# Reshaping a minibinder for the plant protein F25P12-18

The target is F25P12-18, a protein from flowering plants (Mesangiospermae), and the sequence here may be just one domain of it. Its binding site consists of largely hydrophobic strands and their adjoining loops.

Target sequence: MSQVSAEMKAKSEVYHGDELCQEKTKLLLKEVGLPNGLLPLKDIEECGYEKESGFVWLKQKKTINHKFEKIGKLVSYATEITAYVEVGKIKKLTGVKAKELLVWVTLNEIFVDDPPSGKITFKTPAALFRTFPVSAFVIEEPVKELKNKEEEKEEKEEKQVKQVGNAVEVQEV

Starting design, a three-helix minibinder of 65 residues: NREELYKKVDKRFKKYTYYVENGDNDRAEPTLYDIFRVAHEEFGLTQDEIFELLEGFVKEYEANQ

In silico complex, binder last:
């Protein structure tokens, strides 16, 4: 059952499709001072952000497991992820588990220090937590992917107009 | 006190691995949390010390599989 109500969606910025949702997610993480690789989801169908509360959600097609190679840790991301985001912190996180000591443990809070220390901490609902370098969760080139898609979209529209309205130099197909 | 720590952790670790072996993550996860709680709250271990201790238990467990 989805944890995102119609009322919440009505209050939220809602986006659809993988490319846009990937972009919006990475921009929000950057805005709040968190590394852009924390949510390496795939095939995102929908995401949302309610700015007043900080509530966010992401819905992806399938559960995935992702290995953060720099720290050797395997993390599972469910089809629906929800949380409350604030500067330097993700709270009440749902849908994310890490493989620890033979079992998947729930992660419910992620934060960086204030003032920044270069460290990021992942907490379970209980006494277990881990701290790692922020650099282990940074990826490059999130903006390049979006730019290429917009350029392709604009190029296609230009071809259609030329082909219909004035086909002086139409490339033969 | 180290002896008491080891005894309490071992007891819980055996319960933990029982749940793991049966694919019962819903019970295994809270059992793991209980180990961390006891080690920290009753014996003052840090997160790193608890992970090091439990990695030893896991290593011994896996060697006997």
């Amino acid at each position: 059952m989805s944890q995102v109500s119609a009322e919440m969606k009505a209050k939220s910025e809602v986006y659809h499709g993988d490319e846009l949702c990937q972009e919006k997610t990475k921009l929000l993480l950057k805005e709040v001072g968190l590394p852009n690789g924390l949510l390496p989801l795939k095939d995102i169908e929908e995401c949302g952000y309610e700015k007043e509360s900080g509530f966010v959600w992401l819905k992806q097609k399938k559960t995935i497991n992702h290995k953060f190679e720099k720290i050797g840790k395997l993390v599972s991301y469910a089809t629906e992820i929800t949380a409350y985001v604030e500067v330097g912190k993700i709270k009440k996180l749902t849908g994310v588990k890490a493989k620890e000591l033979l079992v998947w443990v729930t992660l419910n809070e992620i934060f960086v220090d204030d003032p920044p220390s270069g460290k990021i901490t992942f907490k379970t609902p209980a006494a277990l937590f881990r701290t790692f370098p922020v650099s282990a969760f940074v990826i490059e080139e999130p903006v390049k992917e979006l730019k290429n898609k917009e350029e392709e979209k604009e190029e296609k529209e230009e071809k259609q107009v030329k082909q219909v309205g004035n086909a002086v130099e139409v490339q033969e197909v | 006190n180290r002896e008491e720590l080891y005894k309490k952790v071992d007891k819980r670790f055996k319960k933990y691995t029982y749940y793991v072996e049966n694919g019962d993550n819903d019970r295994a996860e809270p059992t793991l949390y209980d180990i961390f709680r006891v080690a920290h709250e009753e014996f003052g271990l840090t997160q790193d010390e608890i992970f090091e201790l439990l990695e030893g238990f896991v290593k011994e467990y896996e060697a006997n599989q």

The site takes in target residues K97, E100 to T106, and T124 to R130. Every structure and binding effect described here is computed, and none is measured. Each variant is made from, and compared with, the best design so far, called the baseline.

## E29Q and F51L

On binder helix 2, E29 rests against target V105 and hydrogen-bonds to the backbone and side chain of T106. On helix 3, F51 touches target E100, L101, L128 and R130. What happens when E29Q and F51L come together?

The pair is predicted to impair binding severely. Q29 keeps the glutamate's contacts, but L51 reaches only R130. Binder A28 gains contact with target V103, while binder L32 and Q47 lose target L128 and A127, respectively. The smaller side chain at 51 is the likelier cause, although neither change is isolated.

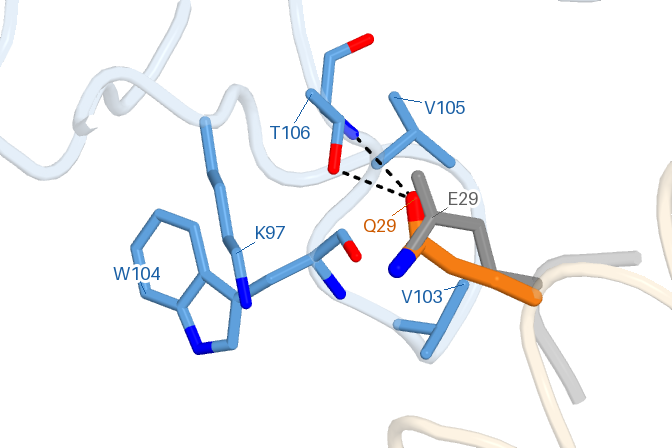
E29Q, with the old side chain in gray, the new one in orange, and target K97 and V103 to T106 in blue. Here and below, any dashes link polar atoms that lie close in one sampled model; only those that persist from model to model count as bonds in the text.

## D48E

Binder D48, on helix 3, makes no lasting contact with the target. Does lengthening it with D48E matter?

Predicted binding is essentially unchanged, and the baseline stays. E48 also finds no partner, which probably explains why the extra methylene makes so little difference.

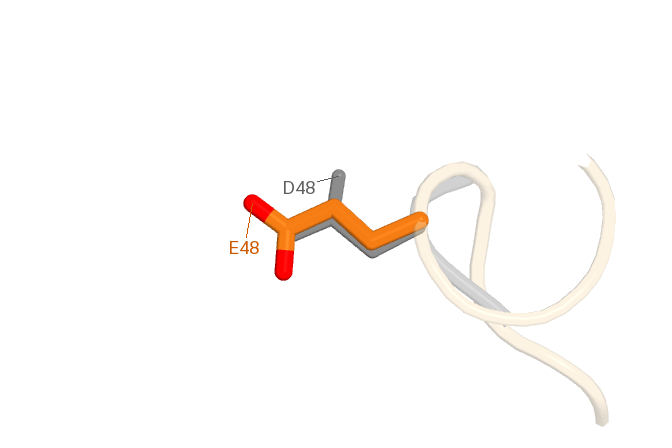
D48E, with no target residue near enough to be drawn.

## N25F

Binder N25, on helix 2, lies against target V103. What does the aromatic ring of N25F do there?

It is expected neither to help nor to hurt, and is not kept. F25 touches the same valine and nothing new, suggesting that hydrophobic bulk alone adds little here.

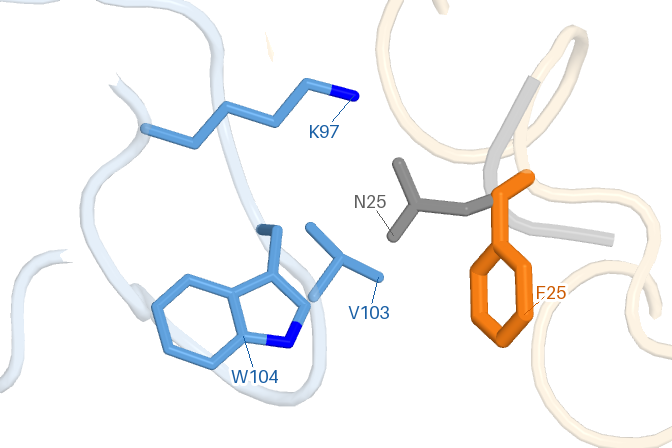
N25F beside target K97, V103 and W104.

## F51M

The ring of binder F51 spans target E100, L101, L128 and R130. How does the flexible, still hydrophobic side chain of F51M compare?

This variant is predicted to impair binding. M51 retains only L101, binder L32 leaves target L128, and binder Q47 loses its hydrogen bond to the target's A127 backbone. A broad ring seems to bridge the two stretches of the site better than a narrow chain does.

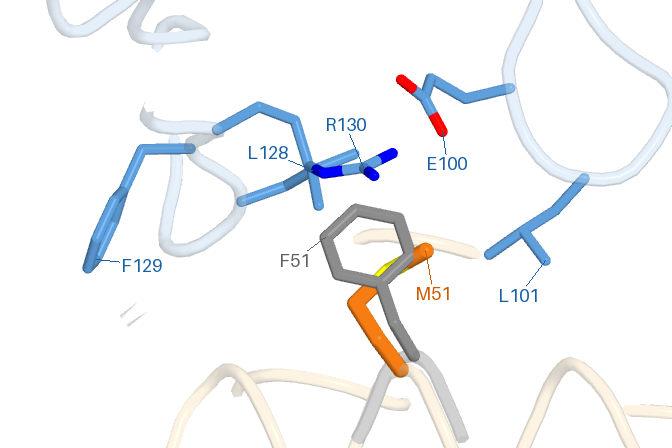
F51M among target E100, L101, L128, F129 and R130.

## F51K

The target residues touching binder F51 include acidic E100 and basic R130 as well as leucines. How does a positive charge fare in F51K?

It is expected to hurt badly. K51 gives up the ring's packing and sits near the like charges of target K73 and R130. Binder Y16 loses its hydrogen bond to target L101, and binder F36 and Q47 each lose some packing. Repulsion probably compounds the loss of hydrophobic contact.

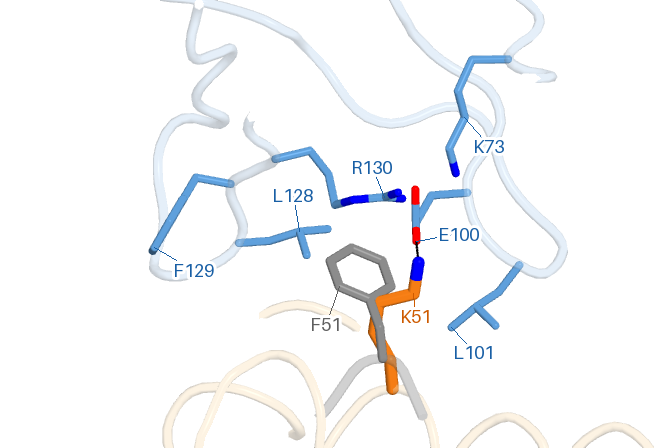
F51K with target K73, E100, L101, L128 and R130.

## F36V and F51Q

Binder F36, on helix 2, shares target L101 and L128 with binder F51. What follows when F36V and F51Q replace both rings?

Together they are predicted to impair binding. V36 touches target A126 and A127 instead, and Q51 only grazes L128 and R130. New contacts elsewhere, including a salt bridge from binder E29 to target K97, apparently cannot make up for poorer coverage of the leucines. Each change's share is unknown.

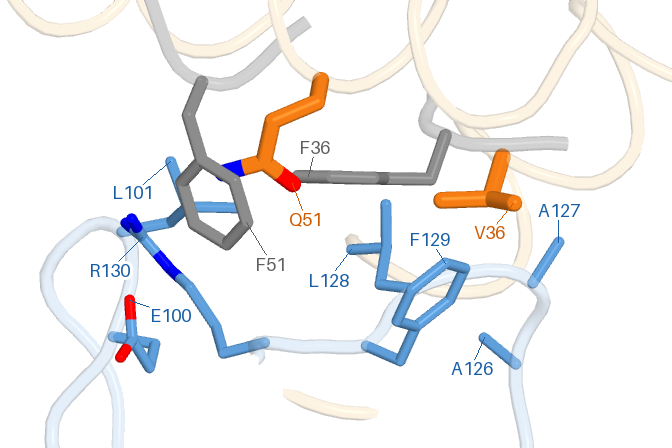
F36V and F51Q with target E100, L101 and A126 to R130.

## Q47W and Y61M

On binder helix 3, Q47 lies against target L128 and F129 and hydrogen-bonds to the backbone of A127 and F129. Farther along, binder Y61 touches target L102. What do Q47W and Y61M do together?

The combination is expected to hurt. Both new residues keep their packing partners, but W47 makes no hydrogen bond to the target, and binder Y16 and L32 lose target L102 and L128, respectively. The missing backbone bonds are a plausible cause, though Y61M may contribute.

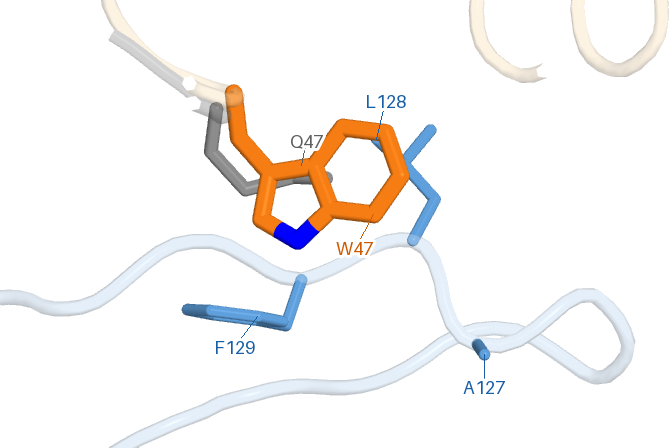
Q47W beside target A127, L128 and F129.

## T17I and H40R

Binder T17, on helix 1, just brushes target L102, while H40, on helix 2, has no stable target contact. What is the effect of T17I with H40R?

This variant is predicted to improve binding, and both changes enter the baseline. I17 still only brushes L102, and R40 has no steady partner. Elsewhere, binder N25 gains contact with target W104, and binder A28 with target V103. Binder Y16, L32 and Q47 lose their contacts with target L102, L128 and A127, respectively. The binder may settle a little differently, but the contacts do not clearly explain the gain, and neither change can take sole credit.

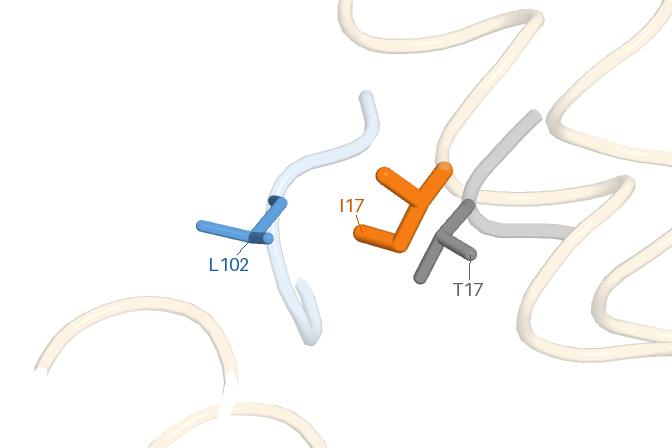
T17I near target L102.

## E29D

In the new baseline, binder E29 still touches target V105 and hydrogen-bonds to T106. What if E29D keeps the charge on a shorter side chain?

The change is predicted to impair binding greatly. D29 loses V105 and T106 and merely skims target V103, while binder N25 loses its packing and backbone hydrogen bond with target W104. Reach appears to be crucial, and charge alone does not preserve these contacts.

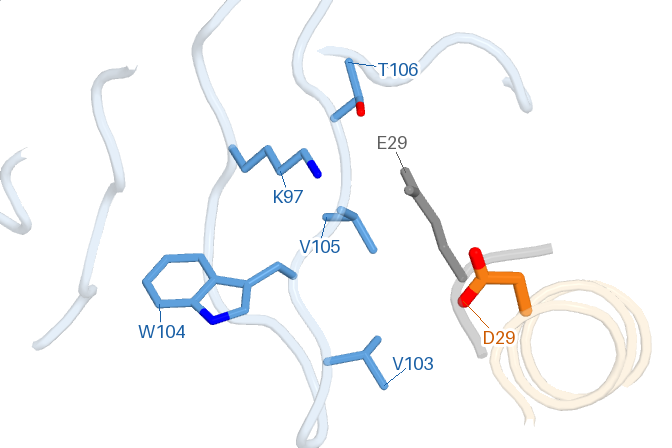
E29D with target K97 and V103 to T106.

## L54F

Binder L54, on helix 3, sits against target L101. How does the larger hydrophobic side chain of L54F fare?

It is expected to hurt. F54 still meets L101, but binder V58 no longer does, and binder Y16 loses a hydrogen bond to the target's V103 backbone. The ring may crowd a leucine that is already well surrounded.

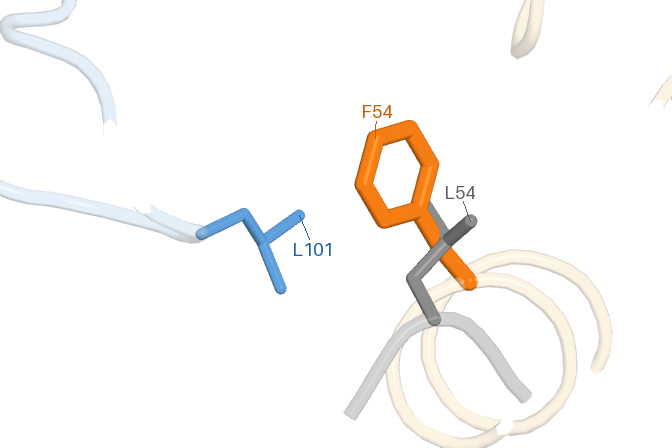
L54F beside target L101.

## F36R

Binder F36 covers target L101 and L128. What happens when F36R offers a long, charged hydrogen-bond donor instead?

Arginine here is predicted to impair binding sharply. R36 hydrogen-bonds to the backbone of target A126 and A127 and touches A127 and L128, but leaves L101. Binder A28 also loses target V103. The new bonds probably cannot repay the cost of placing a charge in a hydrophobic patch.

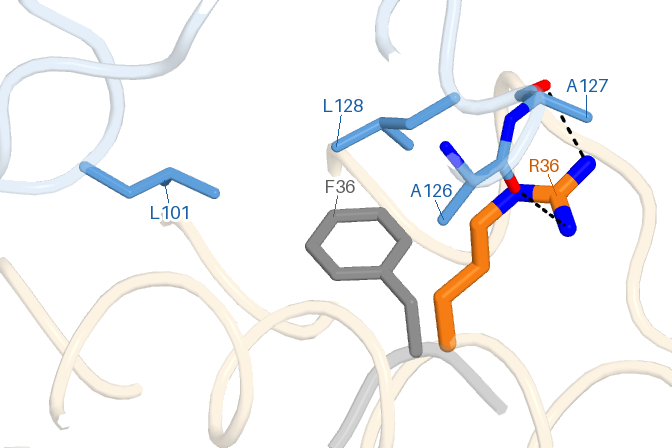
F36R with target L101, A126, A127 and L128.

## E29G

Binder E29 uses its side chain to reach target V105 and T106. What does removing that side chain with E29G do?

This is expected to hurt a great deal. G29 has no lasting target contact, and binder N25 lets go of target W104. Binder E55 gains a salt bridge with target K73 but also approaches the like charge of E100. As with E29D, losing the T106 hydrogen bonds is the likely problem, and glycine may also loosen the helix.

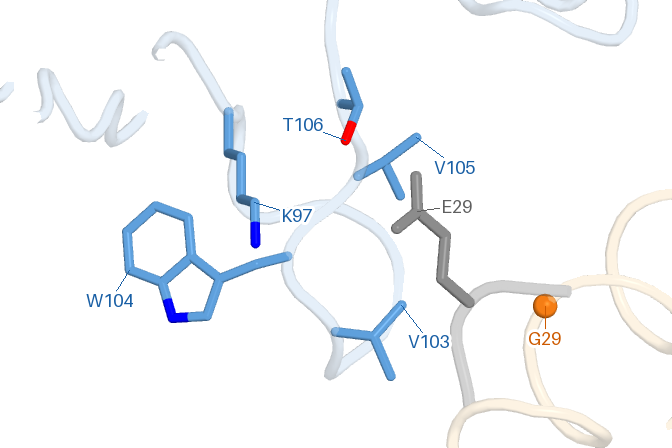
E29G with target K97 and V103 to T106.

## F51E

In this baseline, binder F51 lies against target L101 and R130. How does a negative charge fare in F51E?

The variant is predicted to impair binding. E51 forms a salt bridge with R130 but loses L101, and binder Q47 and V58 lose packing against target F129 and L101, respectively. Pairing with the arginine seems to be worth less than the ring's hydrophobic contact.

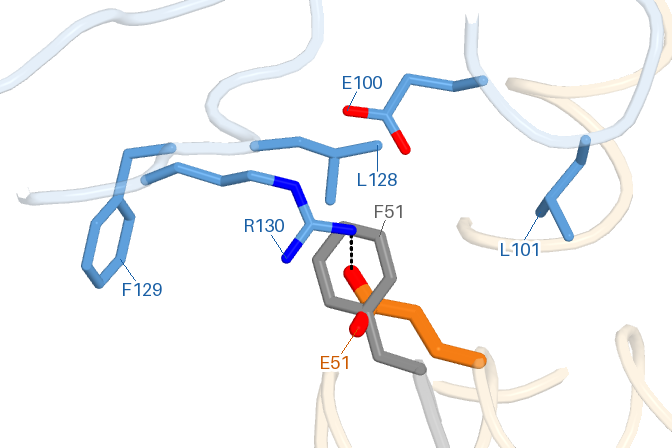
F51E among target E100, L101, L128, F129 and R130.

## Q47V and L54W

Binder Q47 touches target L128 and F129 and hydrogen-bonds to the F129 backbone, while binder L54 meets target L101. What comes of shrinking one and enlarging the other with Q47V and L54W?

The pair is expected to hurt severely. V47 keeps only its packing against F129. W54 stays on target L101, which gains binder E55 as a neighbor but loses binder L32. A salt bridge also forms between binder E29 and target K97. Both the lost backbone bond and crowding around L101 could contribute, and this variant cannot separate them.

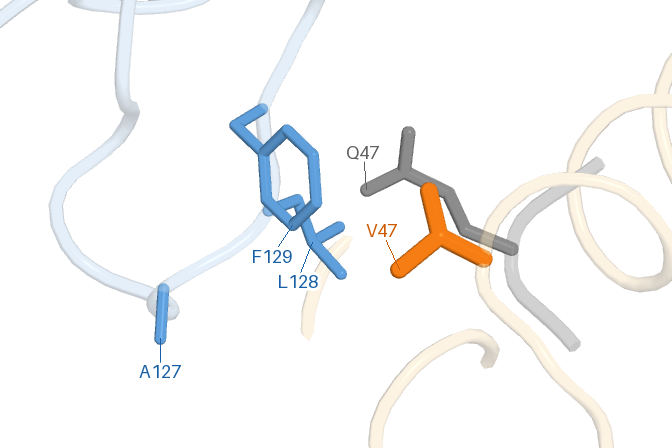
Q47V beside target A127, L128 and F129.

## Y16Q

Binder Y16, on helix 1, hydrogen-bonds to the backbone of target L101 and V103 and rests against V103. What happens when Y16Q trades the ring for an amide?

The change is predicted to improve binding greatly, and it joins the baseline. Q16 keeps the L101 bond and the V103 packing, though not the V103 bond, and binder L32 now reaches V103 too. A slimmer side chain may let this stretch of the target nestle closer, but such modest contact differences do not fully explain so large a gain.

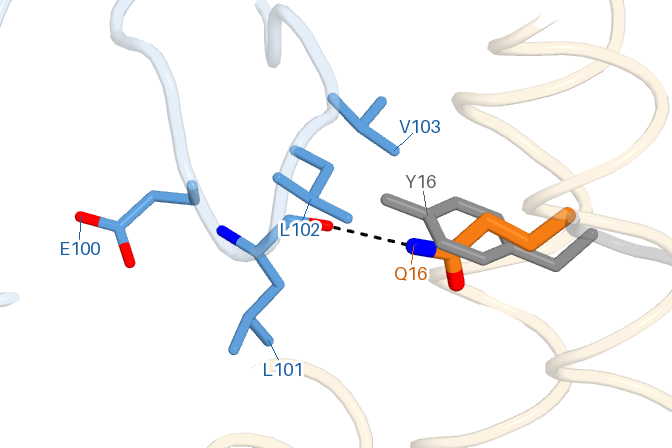
Y16Q with target E100, L101, L102 and V103.

## Q47Y

Binder Q47 still lies against target L128 and F129 and bonds to the F129 backbone. How does Q47Y, a ring with its own hydrogen-bonding group, compare?

Tyrosine is expected to hurt, so the baseline keeps glutamine. Y47 preserves the packing but bonds to the backbone of target A127 instead of F129. Every replacement tried at 47 loses the F129 bond, which suggests that this particular bond matters.

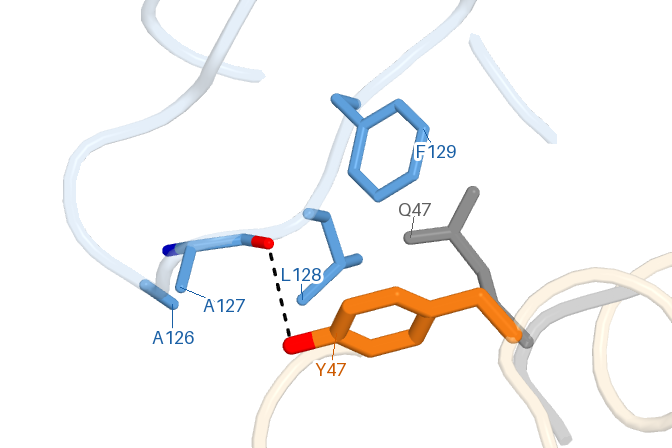
Q47Y with target A126, A127, L128 and F129.

## The design with Y16Q, T17I and H40R

The best design overall carries Y16Q, T17I and H40R. Together they are predicted to improve binding greatly over the start, and the interface is modelled with confidence.

Final sequence: NREELYKKVDKRFKKQIYYVENGDNDRAEPTLYDIFRVAREEFGLTQDEIFELLEGFVKEYEANQ

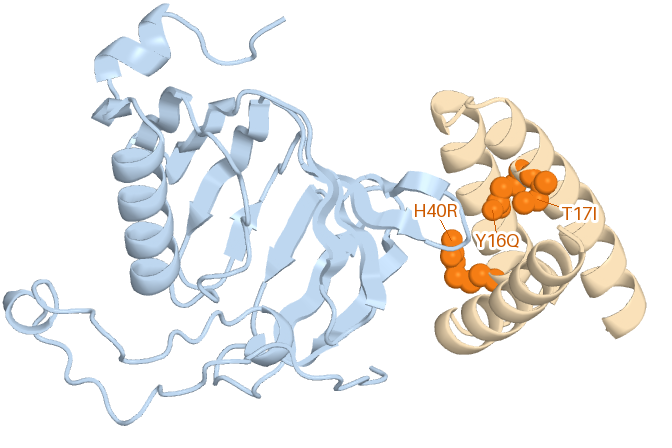
The whole final complex, with the target in pale blue, the binder in pale orange, and the side chains changed by Y16Q, T17I and H40R as orange spheres.

## What this target wants from a binder

The predictions favor a close-fitting hydrophobic surface around target L101, supplied by binder L32, F36, F51, L54 and V58. Binder Y33 and F36 cover target L128, binder V58 and Y61 cover target L102, and binder A28 and L32 meet target V103. Phenylalanine fares best of the residues tried at 36 and 51, and leucine at 54.

Around this core, they favor polar side chains that reach the target's backbone: glutamine at 16 for L101, glutamate at 29 for T106, and glutamine at 47 for F129. Binder I17 and R40 are supported only as a pair.

They disfavor shortening residue 29, putting a charge at 36 or 51, giving up the ring at 51, and placing bulky aromatics at 16, 47 or 54. In these variants, a new salt bridge or hydrogen bond does not raise predicted binding when it costs packing around target L101.